The target is a DUF2690 domain-containing protein from Streptomycetaceae.

Target sequence: MPSLTRRLGTTGAVMALAASGLLFGTASPASAAAGCYGPECNGRNPADTSCANDARTIDTTWTQVELRYSPSCRAAWARRVGGINGGTDTLWVENSKGTAYSVDVPSNASGNYFTAMVDDKDLWARACDNLGSDGGYNCTSKY

Starting antibody Fv, numbered sequentially along each chain: VH: EVQLVESGGGLVQPGGSLRLSCAASGFSVYDYHMHWVRQAPGKGLEWVAATYAKYDDTTYADSVKGRFTISADTSKNTAYLQMNSLRAEDTAVYYCARLPTPIDYDRAYWGQGTLVTVSS VL: DIQMTQSPSSLSASVGDRVTITCRASQSIGVFVAWYQQKPGKAPKLLIYSASRLQSGVPSRFSGSRSGTDFTLTISSLQPEDFATYYCQQYLSGTTFGQGTKVEIK

In silico complex, binder last:
């Protein structure tokens, strides 16, 4: 089993300096264990919440982009294991309200790449990359 | 055919108010982000505000927060910009626009612009 | 907030010249960049979307490219109708325009 996700801390004034992400400040164990719900999840790292615990893959593109969804958080994000030859690509998640987050995936990268979450409460979301034919997009179905 | 038509610009003294209108046709303002973008004489484009009526979302540039209010009336298919406490630096042509988003990325529509002059 | 730093602010060129205009994003924004042309007294016109995709009806002498957070608009052989001001716009998160590049006749 891959010990897998390299946590990415929030980029604000505080940096994740270790191999794992850290929450700064006095996070209570109950607060740190709590998920987010719907709009509260926008922009949050799924690995820093309980949302990753019940997430499931709703759909996958031929380029192996997954739409991940947490029923308890009602939030979604994009994930892909590994990179693709031919240079850096963009992986992103978007919802019907126009909220979107992206991450770049370097050429020949290994490991998991994933975005921050979008609200998927009474919205649809989809996950995409920019590797479509003729420079188009590949996207999952909407969920 | 998509059209956006602005109105309501004019001359106003500092501290005054104006309300701009953007009448849309060819699509429903309910279904898209509607934007106001301004351009001061001889200067570049500056994004001002956006609304997404379907989700009752509004966003503003820091330079106008607390003074300007964007809204939409879906029954009239019209977006509005209420501008209060106007300053000389608000002098600009104001465009209404529907701009690219990650979801709707290959279209941009702009009105003709309406001039707002704030002068003592 | 995402800033778009556009350069140069102006340039002089002759018909037939190759013209290059750049925008740099303050953070990763993927491919979510549009380029516009604006002539005096007119609204902006969309040229390029998704960093490199040419809008319908735009001449093929216009092209866009991306390298990381650097985005480039190129006019391969400048024509008289191309003297205008050009803007980049990011649309990943909110909306930000570059400061503009005025392309003038030499």
């Amino acid at each position: 089993m891959p010990s897998l996700t390299r946590r990415l801390g929030t980029t604000g004034a505080v940096m994740a300096l270790a191999a794992s992400g850290l929450l700064f400040g006095t996070a209570s164990p109950a607060s740190a264990a709590a998920g987010c719900y719907g709009p509260e999840c926008n922009g949050r790292n799924p690995a820093d919440t309980s949302c990753a615990n019940d997430a499931r893959t709703i759909d996958t593109t031929w380029t192996q982009v997954e739409l991940r969804y947490s029923p308890s958080c009602r939030a979604a994000w994009a994930r892909r294991v590994g990179g693709i030859n031919g240079g850096t690509d963009t992986l992103w998640v978007e919802n019907s309200k126009g909220t979107a987050y992206s991450v770049d995936v370097p050429s020949n990268a290994s490991g998991n790449y994933f975005t921050a979450m979008v609200d998927d409460k009474d919205l649809w979301a989809r996950a995409c990359d920019n590797l479509g034919s003729d420079g188009g997009y590949n996207c999952t179905s909407k969920y | 055919e998509v059209q956006l038509v602005e109105s309501g610009g004019g001359l106003v003294q500092p501290g005054g108010s104006l309300r701009l209108s953007c009448a849309a046709s060819g699509f429903s303002v309910y279904d898209y982000h509607m934007h106001w973008v301004r351009q001061a004489p001889g200067k570049g484009l500056e994004w001002v505000a956006a609304t997404y009526a379907k989700y009752d979302d509004t966003t503003y540039a820091d330079s106008v927060k607390g003074r300007f209010t964007i809204s939409a009336d879906t029954s009239k298919n019209t977006a509005y910009l209420q501008m209060n406490s106007l300053r000389a630096e608000d002098t600009a042509v104001y465009y209404c626009a529907r701009l690219p988003t990650p979801i709707d990325y290959d279209r941009a529509y702009w009105g003709q612009g309406t001039l707002v002059t704030v002068s003592s | 907030d995402i800033q778009m730093t556009q350069s140069p602010s102006s340039l002089s060129a002759s018909v037939g010249d190759r013209v290059t205009i750049t925008c740099r994003a303050s953070q990763s924004i993927g491919v979510f960049v549009a380029w516009y042309q604006q002539k005096p007294g007119k609204a902006p016109k969309l040229l390029i979307y998704s960093a490199s995709r040419l809008q319908s009806g735009v001449p093929s002498r216009f092209s866009g490219s991306r390298s990381g957070t650097d985005f480039t608009l190129t006019i391969s052989s400048l024509q008289p109708e191309d003297f205008a001001t050009y803007y980049c716009q990011q649309y990943l998160s909110g909306t930000t325009f570059g400061q503009g590049t005025k392309v003038e006749i030499k």

All structures and binding effects here are computed and would need confirming by experiment.

## Candidate 1

What is the predicted effect of VH Tyr55Lys on binding?

Result: Negative, and strongly so. In the starting design, our reference, this CDR-H2 tyrosine hydrogen-bonds to target Ser96 and rests against Ser96, Lys97 and Leu123. With lysine, no reliable complex emerges. Losing the ring and placing a positive charge near target Lys97 may both hurt.

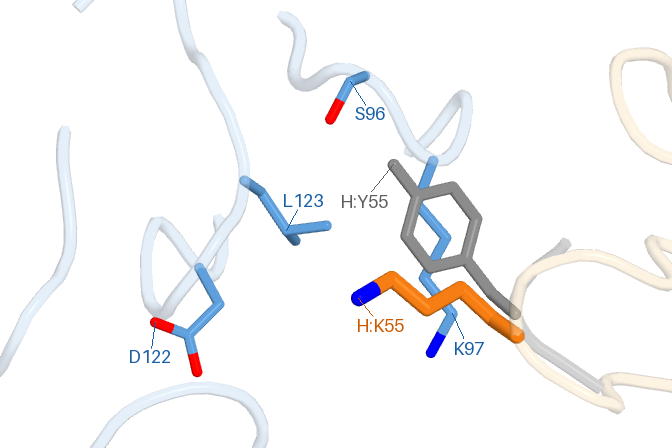
VH Tyr55Lys, overlaid on the reference pose near target Ser96, Lys97 and Leu123, with the old side chain gray, the new orange and the target blue. These views use one predicted model apiece and draw its polar contacts as dashes; some don't hold up in repeat predictions, and the text doesn't count them.

## Candidate 2

Do VH Tyr52Arg, VH Asp57Tyr and VL Tyr91Ile make this a weaker binder?

Result: No, predicted binding is about unchanged, and the reference stays. VH Arg52 loses the tyrosine's hold on target Ser96 and Lys97, while VH Tyr57 gains packing and a backbone hydrogen bond with Lys97. VL Ile91 gives up a marginal contact with target Tyr137. The binder shifts, and VH Tyr55 trades several contacts for target Trp124. Gains and losses seem to cancel.

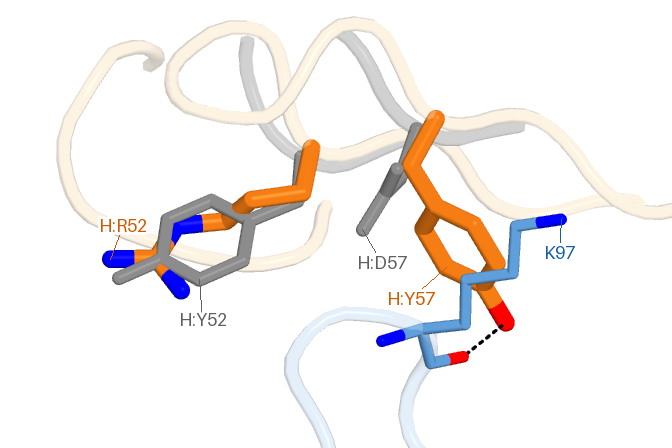
VH Asp57Tyr and Tyr52Arg near target Lys97, with the old binder overlaid on the new pose.

## Candidate 3

What happens to binding with VH Asp57Tyr and VL Leu92Ser?

Result: It is predicted to fall sharply. The model cannot place the binder with confidence. VH Asp57 only grazed target Lys97, whereas VL Leu92 in CDR-L3 lay against target Ala100. Losing that nonpolar contact is a plausible cause, though neither change is tested alone.

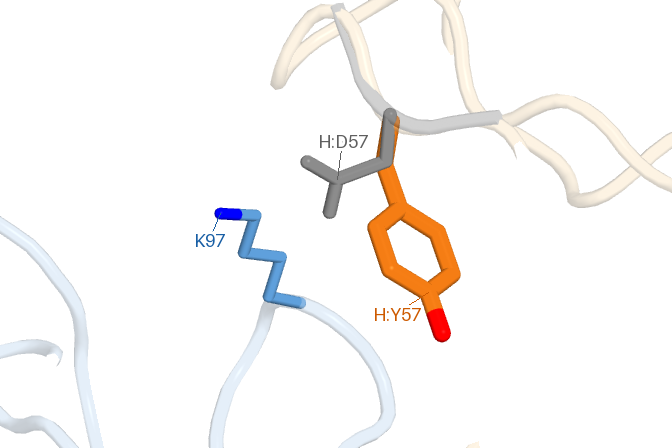
VH Asp57Tyr near target Lys97, overlaid on the reference pose.

## Candidate 4

With VH Tyr30Arg, VH Tyr52Leu and VL Ser50Phe, does the antibody bind more tightly or more loosely?

Result: Much more tightly, by prediction, and this becomes the reference. In CDR-L2, VL Phe50 exchanges serine's hydrogen bond to target Tyr137 for packing against Trp92 and Tyr137, aromatic partners that plausibly suit a ring. VH Leu52 keeps contact with target Lys97 but loses the bond to the Ser96 backbone. VH position 30 has no lasting contact either way. The three changes share the credit.

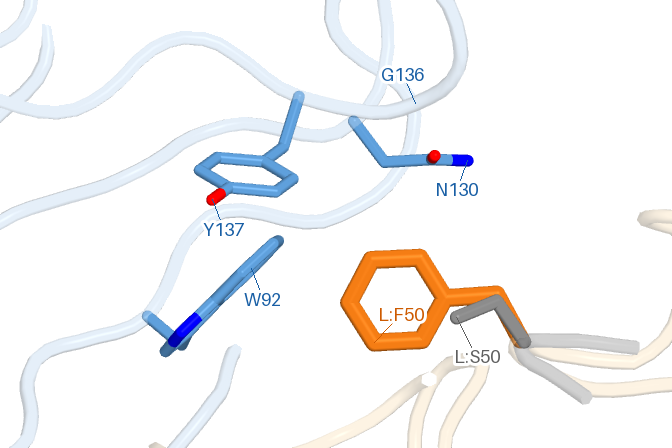
VL Ser50Phe beside target Trp92 and Tyr137.

## Candidate 5

Which better describes the variant with VL Gly30Lys and Leu92Tyr: a stronger binder or a weaker one?

Result: A far weaker one, the model predicts, with no dependable pose. VL Gly30 in CDR-L1 skimmed target Thr90, Ser102 and Asp104, and VL Leu92 met target Ala100. Both replacements are larger, so crowding is possible at either site.

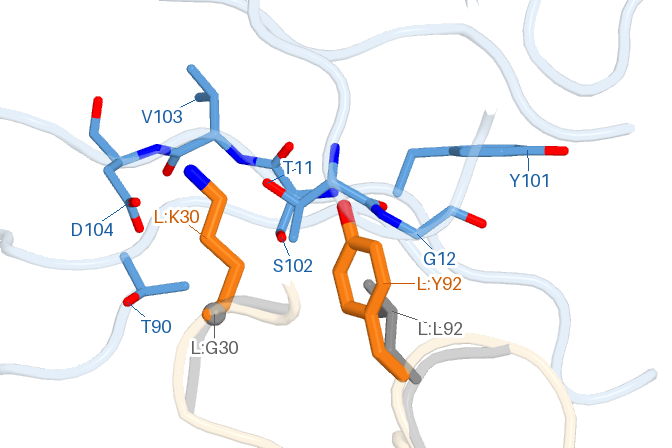
VL Leu92Tyr and Gly30Lys, overlaid on the reference pose near target Thr90, Tyr101, Ser102 and Asp104.

## Candidate 6

How are VL Phe50Trp and Ser93Thr predicted to affect binding?

Result: Negatively. VL Trp50 keeps target Trp92 and Tyr137 and also reaches Asn130 and Gly136. VL Thr93 bonds to the target Ala100 backbone, where serine made no lasting contact. These added contacts do not explain the decline.

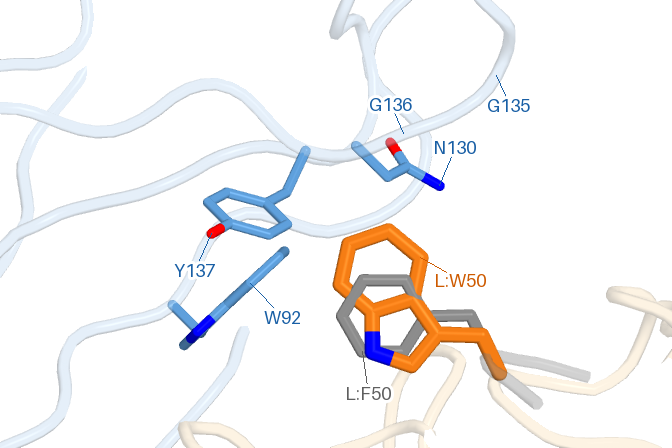
VL Phe50Trp among target Trp92, Asn130, Gly136 and Tyr137.

## Candidate 7

Do VL Ile29Phe and Arg53Tyr weaken binding?

Result: Yes, it is predicted to be weaker. VL Arg53 hydrogen-bonded to target Asn130 and the Gly135 backbone, but tyrosine merely leans on Gly135. VL Phe29 turns a faint contact with target Ser102 into a bond through its own backbone. That gain may not repay the loss of arginine's hydrogen bonds.

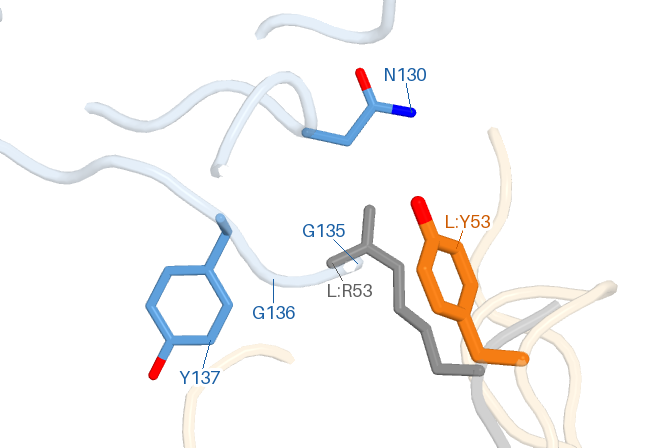
VL Arg53Tyr near target Asn130 and Gly135.

## Candidate 8

What happens to binding with VH Tyr55Ile and VL Ile29Asn?

Result: The prediction drops steeply, and no trustworthy pose is found. Isoleucine cannot supply VH Tyr55's hydrogen bond to target Ser96 or its flat ring. VL Ile29 hardly reached target Ser102, but a polar replacement could unsettle its loop.

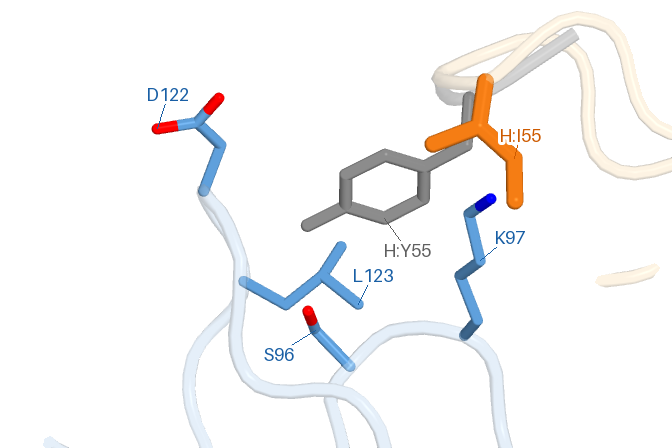
VH Tyr55Ile, overlaid on the reference pose near target Ser96, Lys97 and Leu123.

## Candidate 9

Do VH Ile103Leu and VL Leu92Ile tighten or loosen binding?

Result: They tighten it, as modelled, and both enter the reference. In CDR-H3, VH Ile103 touched target Glu94, Ser96 and Trp124, while leucine meets Gly98 and Trp124. VL Ile92 still sits against target Ala100. Both changes only move a side-chain branch, so a better fit of shape is the likely reason.

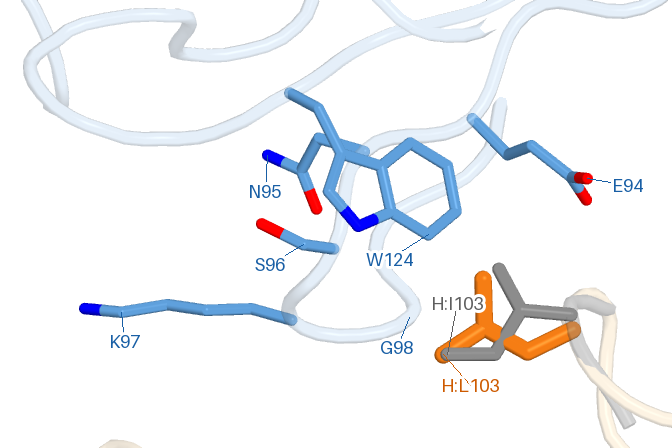
VH Ile103Leu near target Glu94, Ser96, Gly98 and Trp124.

## Candidate 10

Is the VL Gly30Ser variant a stronger binder or a weaker one?

Result: A much weaker one, by prediction. Serine hydrogen-bonds to target Thr90 and Asp104, which glycine only brushed. However, framework VL Arg66 loses its bond to Thr90, and VL Val31 loses contact with target Asn130. Even a small side chain here seems to disturb its neighbors.

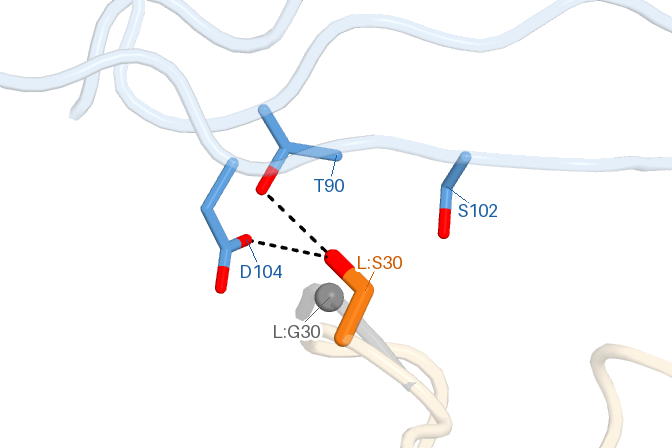
VL Gly30Ser beside target Thr90, Ser102 and Asp104.

## Candidate 11

What is the computed effect of VH Ala108Ser?

Result: Positive, and the change joins the reference. Neither residue at this CDR-H3 position keeps contact with the target, yet VH Pro102 now rests on target Gly98. The effect may be indirect, through the shape of the loop.

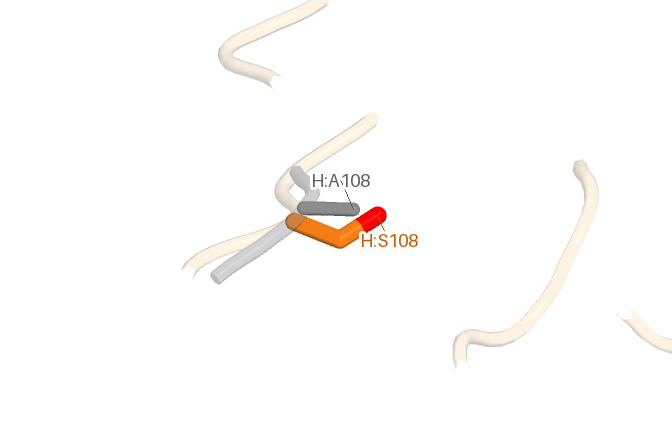
VH Ala108Ser, with no target residue close enough to draw.

## Candidate 12

Do VH Leu103Ile and VL Ile92Leu make a weaker binder?

Result: Yes, the model expects so. In the current reference, VH Leu103 spans target Glu94, Asn95, Ser96, Gly98 and Trp124, and isoleucine misses Asn95 and Ser96. VL Leu92 keeps target Ala100. VH Pro102 loses target Gly98, and VH Tyr105 loses its packing on target Trp92 and its bond to Glu94. This reversal supports the pair from candidate 9 without separating them.

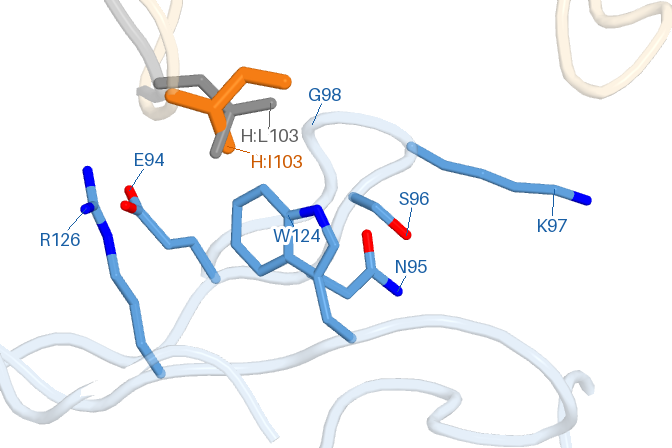
VH Leu103Ile near target Glu94, Asn95, Ser96, Gly98 and Trp124.

## Candidate 13

What happens to binding with VL Val31His and Phe32Met?

Result: It is expected to go down a long way. VL His31 hydrogen-bonds to target Thr90 but lacks valine's packing on Thr90 and Asn130. VL Met32 still meets target Trp92, though without a ring. VH Pro102 and Tyr105 lose the same contacts as in candidate 12, suggesting that the disturbance spreads across the interface.

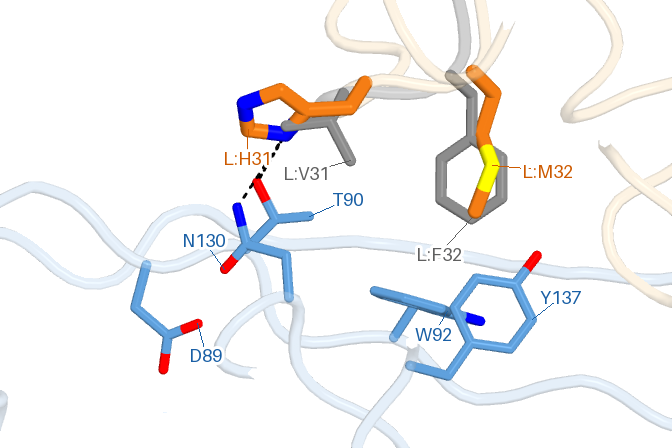
VL Val31His and Phe32Met near target Thr90, Trp92 and Asn130.

## Candidate 14

With VH Tyr55His and VL Ile92Val, is binding tighter or looser?

Result: Far looser, by prediction, and the pose is uncertain. Both side chains shrink. Histidine may not span target Ser96, Lys97 and Leu123 as tyrosine did, and valine may fall short of target Ala100.

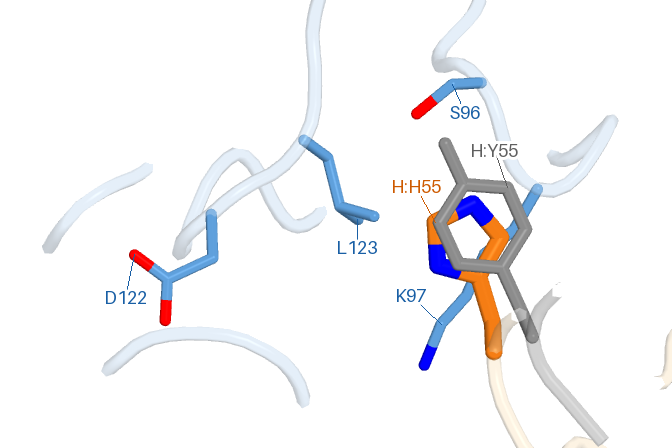
VH Tyr55His, overlaid on the reference pose near target Ser96, Lys97 and Leu123.

## What the target wants

The best design is candidate 11, predicted to bind far better than the start. It carries VH Tyr30Arg, Tyr52Leu, Ile103Leu and Ala108Ser, with VL Ser50Phe and Leu92Ile.

Final sequence: VH: EVQLVESGGGLVQPGGSLRLSCAASGFSVRDYHMHWVRQAPGKGLEWVAATLAKYDDTTYADSVKGRFTISADTSKNTAYLQMNSLRAEDTAVYYCARLPTPLDYDRSYWGQGTLVTVSS VL: DIQMTQSPSSLSASVGDRVTITCRASQSIGVFVAWYQQKPGKAPKLLIYFASRLQSGVPSRFSGSRSGTDFTLTISSLQPEDFATYYCQQYISGTTFGQGTKVEIK

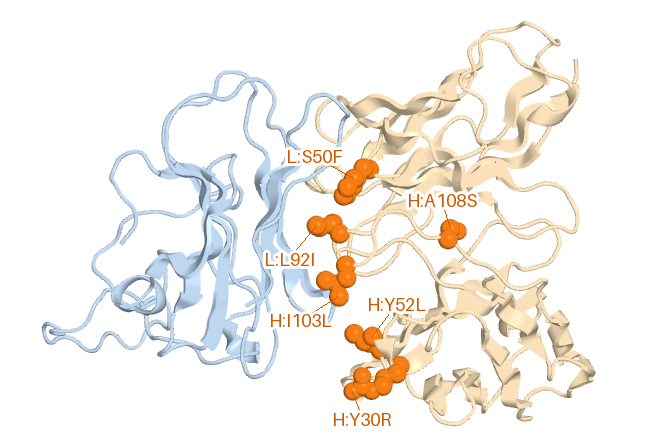
The final complex, with the target pale blue, the binder pale orange and the changed side chains as orange spheres.

The predictions favor aromatic rings at VL 32, VL 50 and VH 105 around target Trp92, the latter two also meeting Tyr137. VH Tyr105 adds hydrogen bonds to target Trp92, Glu94 and Arg126. At target Ser96 and Lys97, they favor VH Tyr55, supported by VH His33 and Leu52.

Nonpolar shape also seems to matter, with VH Leu103 against target Trp124, and VH Pro102 and VL Ile92 against Ala100. VH Ser108 appears to help indirectly. Polar anchors come from VL Arg53, bonded to the target Asp134 backbone, and VL Arg66, which forms a salt bridge with target Asp104.

The predictions argue against replacing VH Tyr55 or VL Gly30. More tentatively, since these changes never came alone, they disfavor Ser, Tyr or Val at VL 92, tryptophan at VL 50, and replacing VL Val31, Phe32 or Arg53. A new contact is no sure gain when it costs the neighboring residues theirs.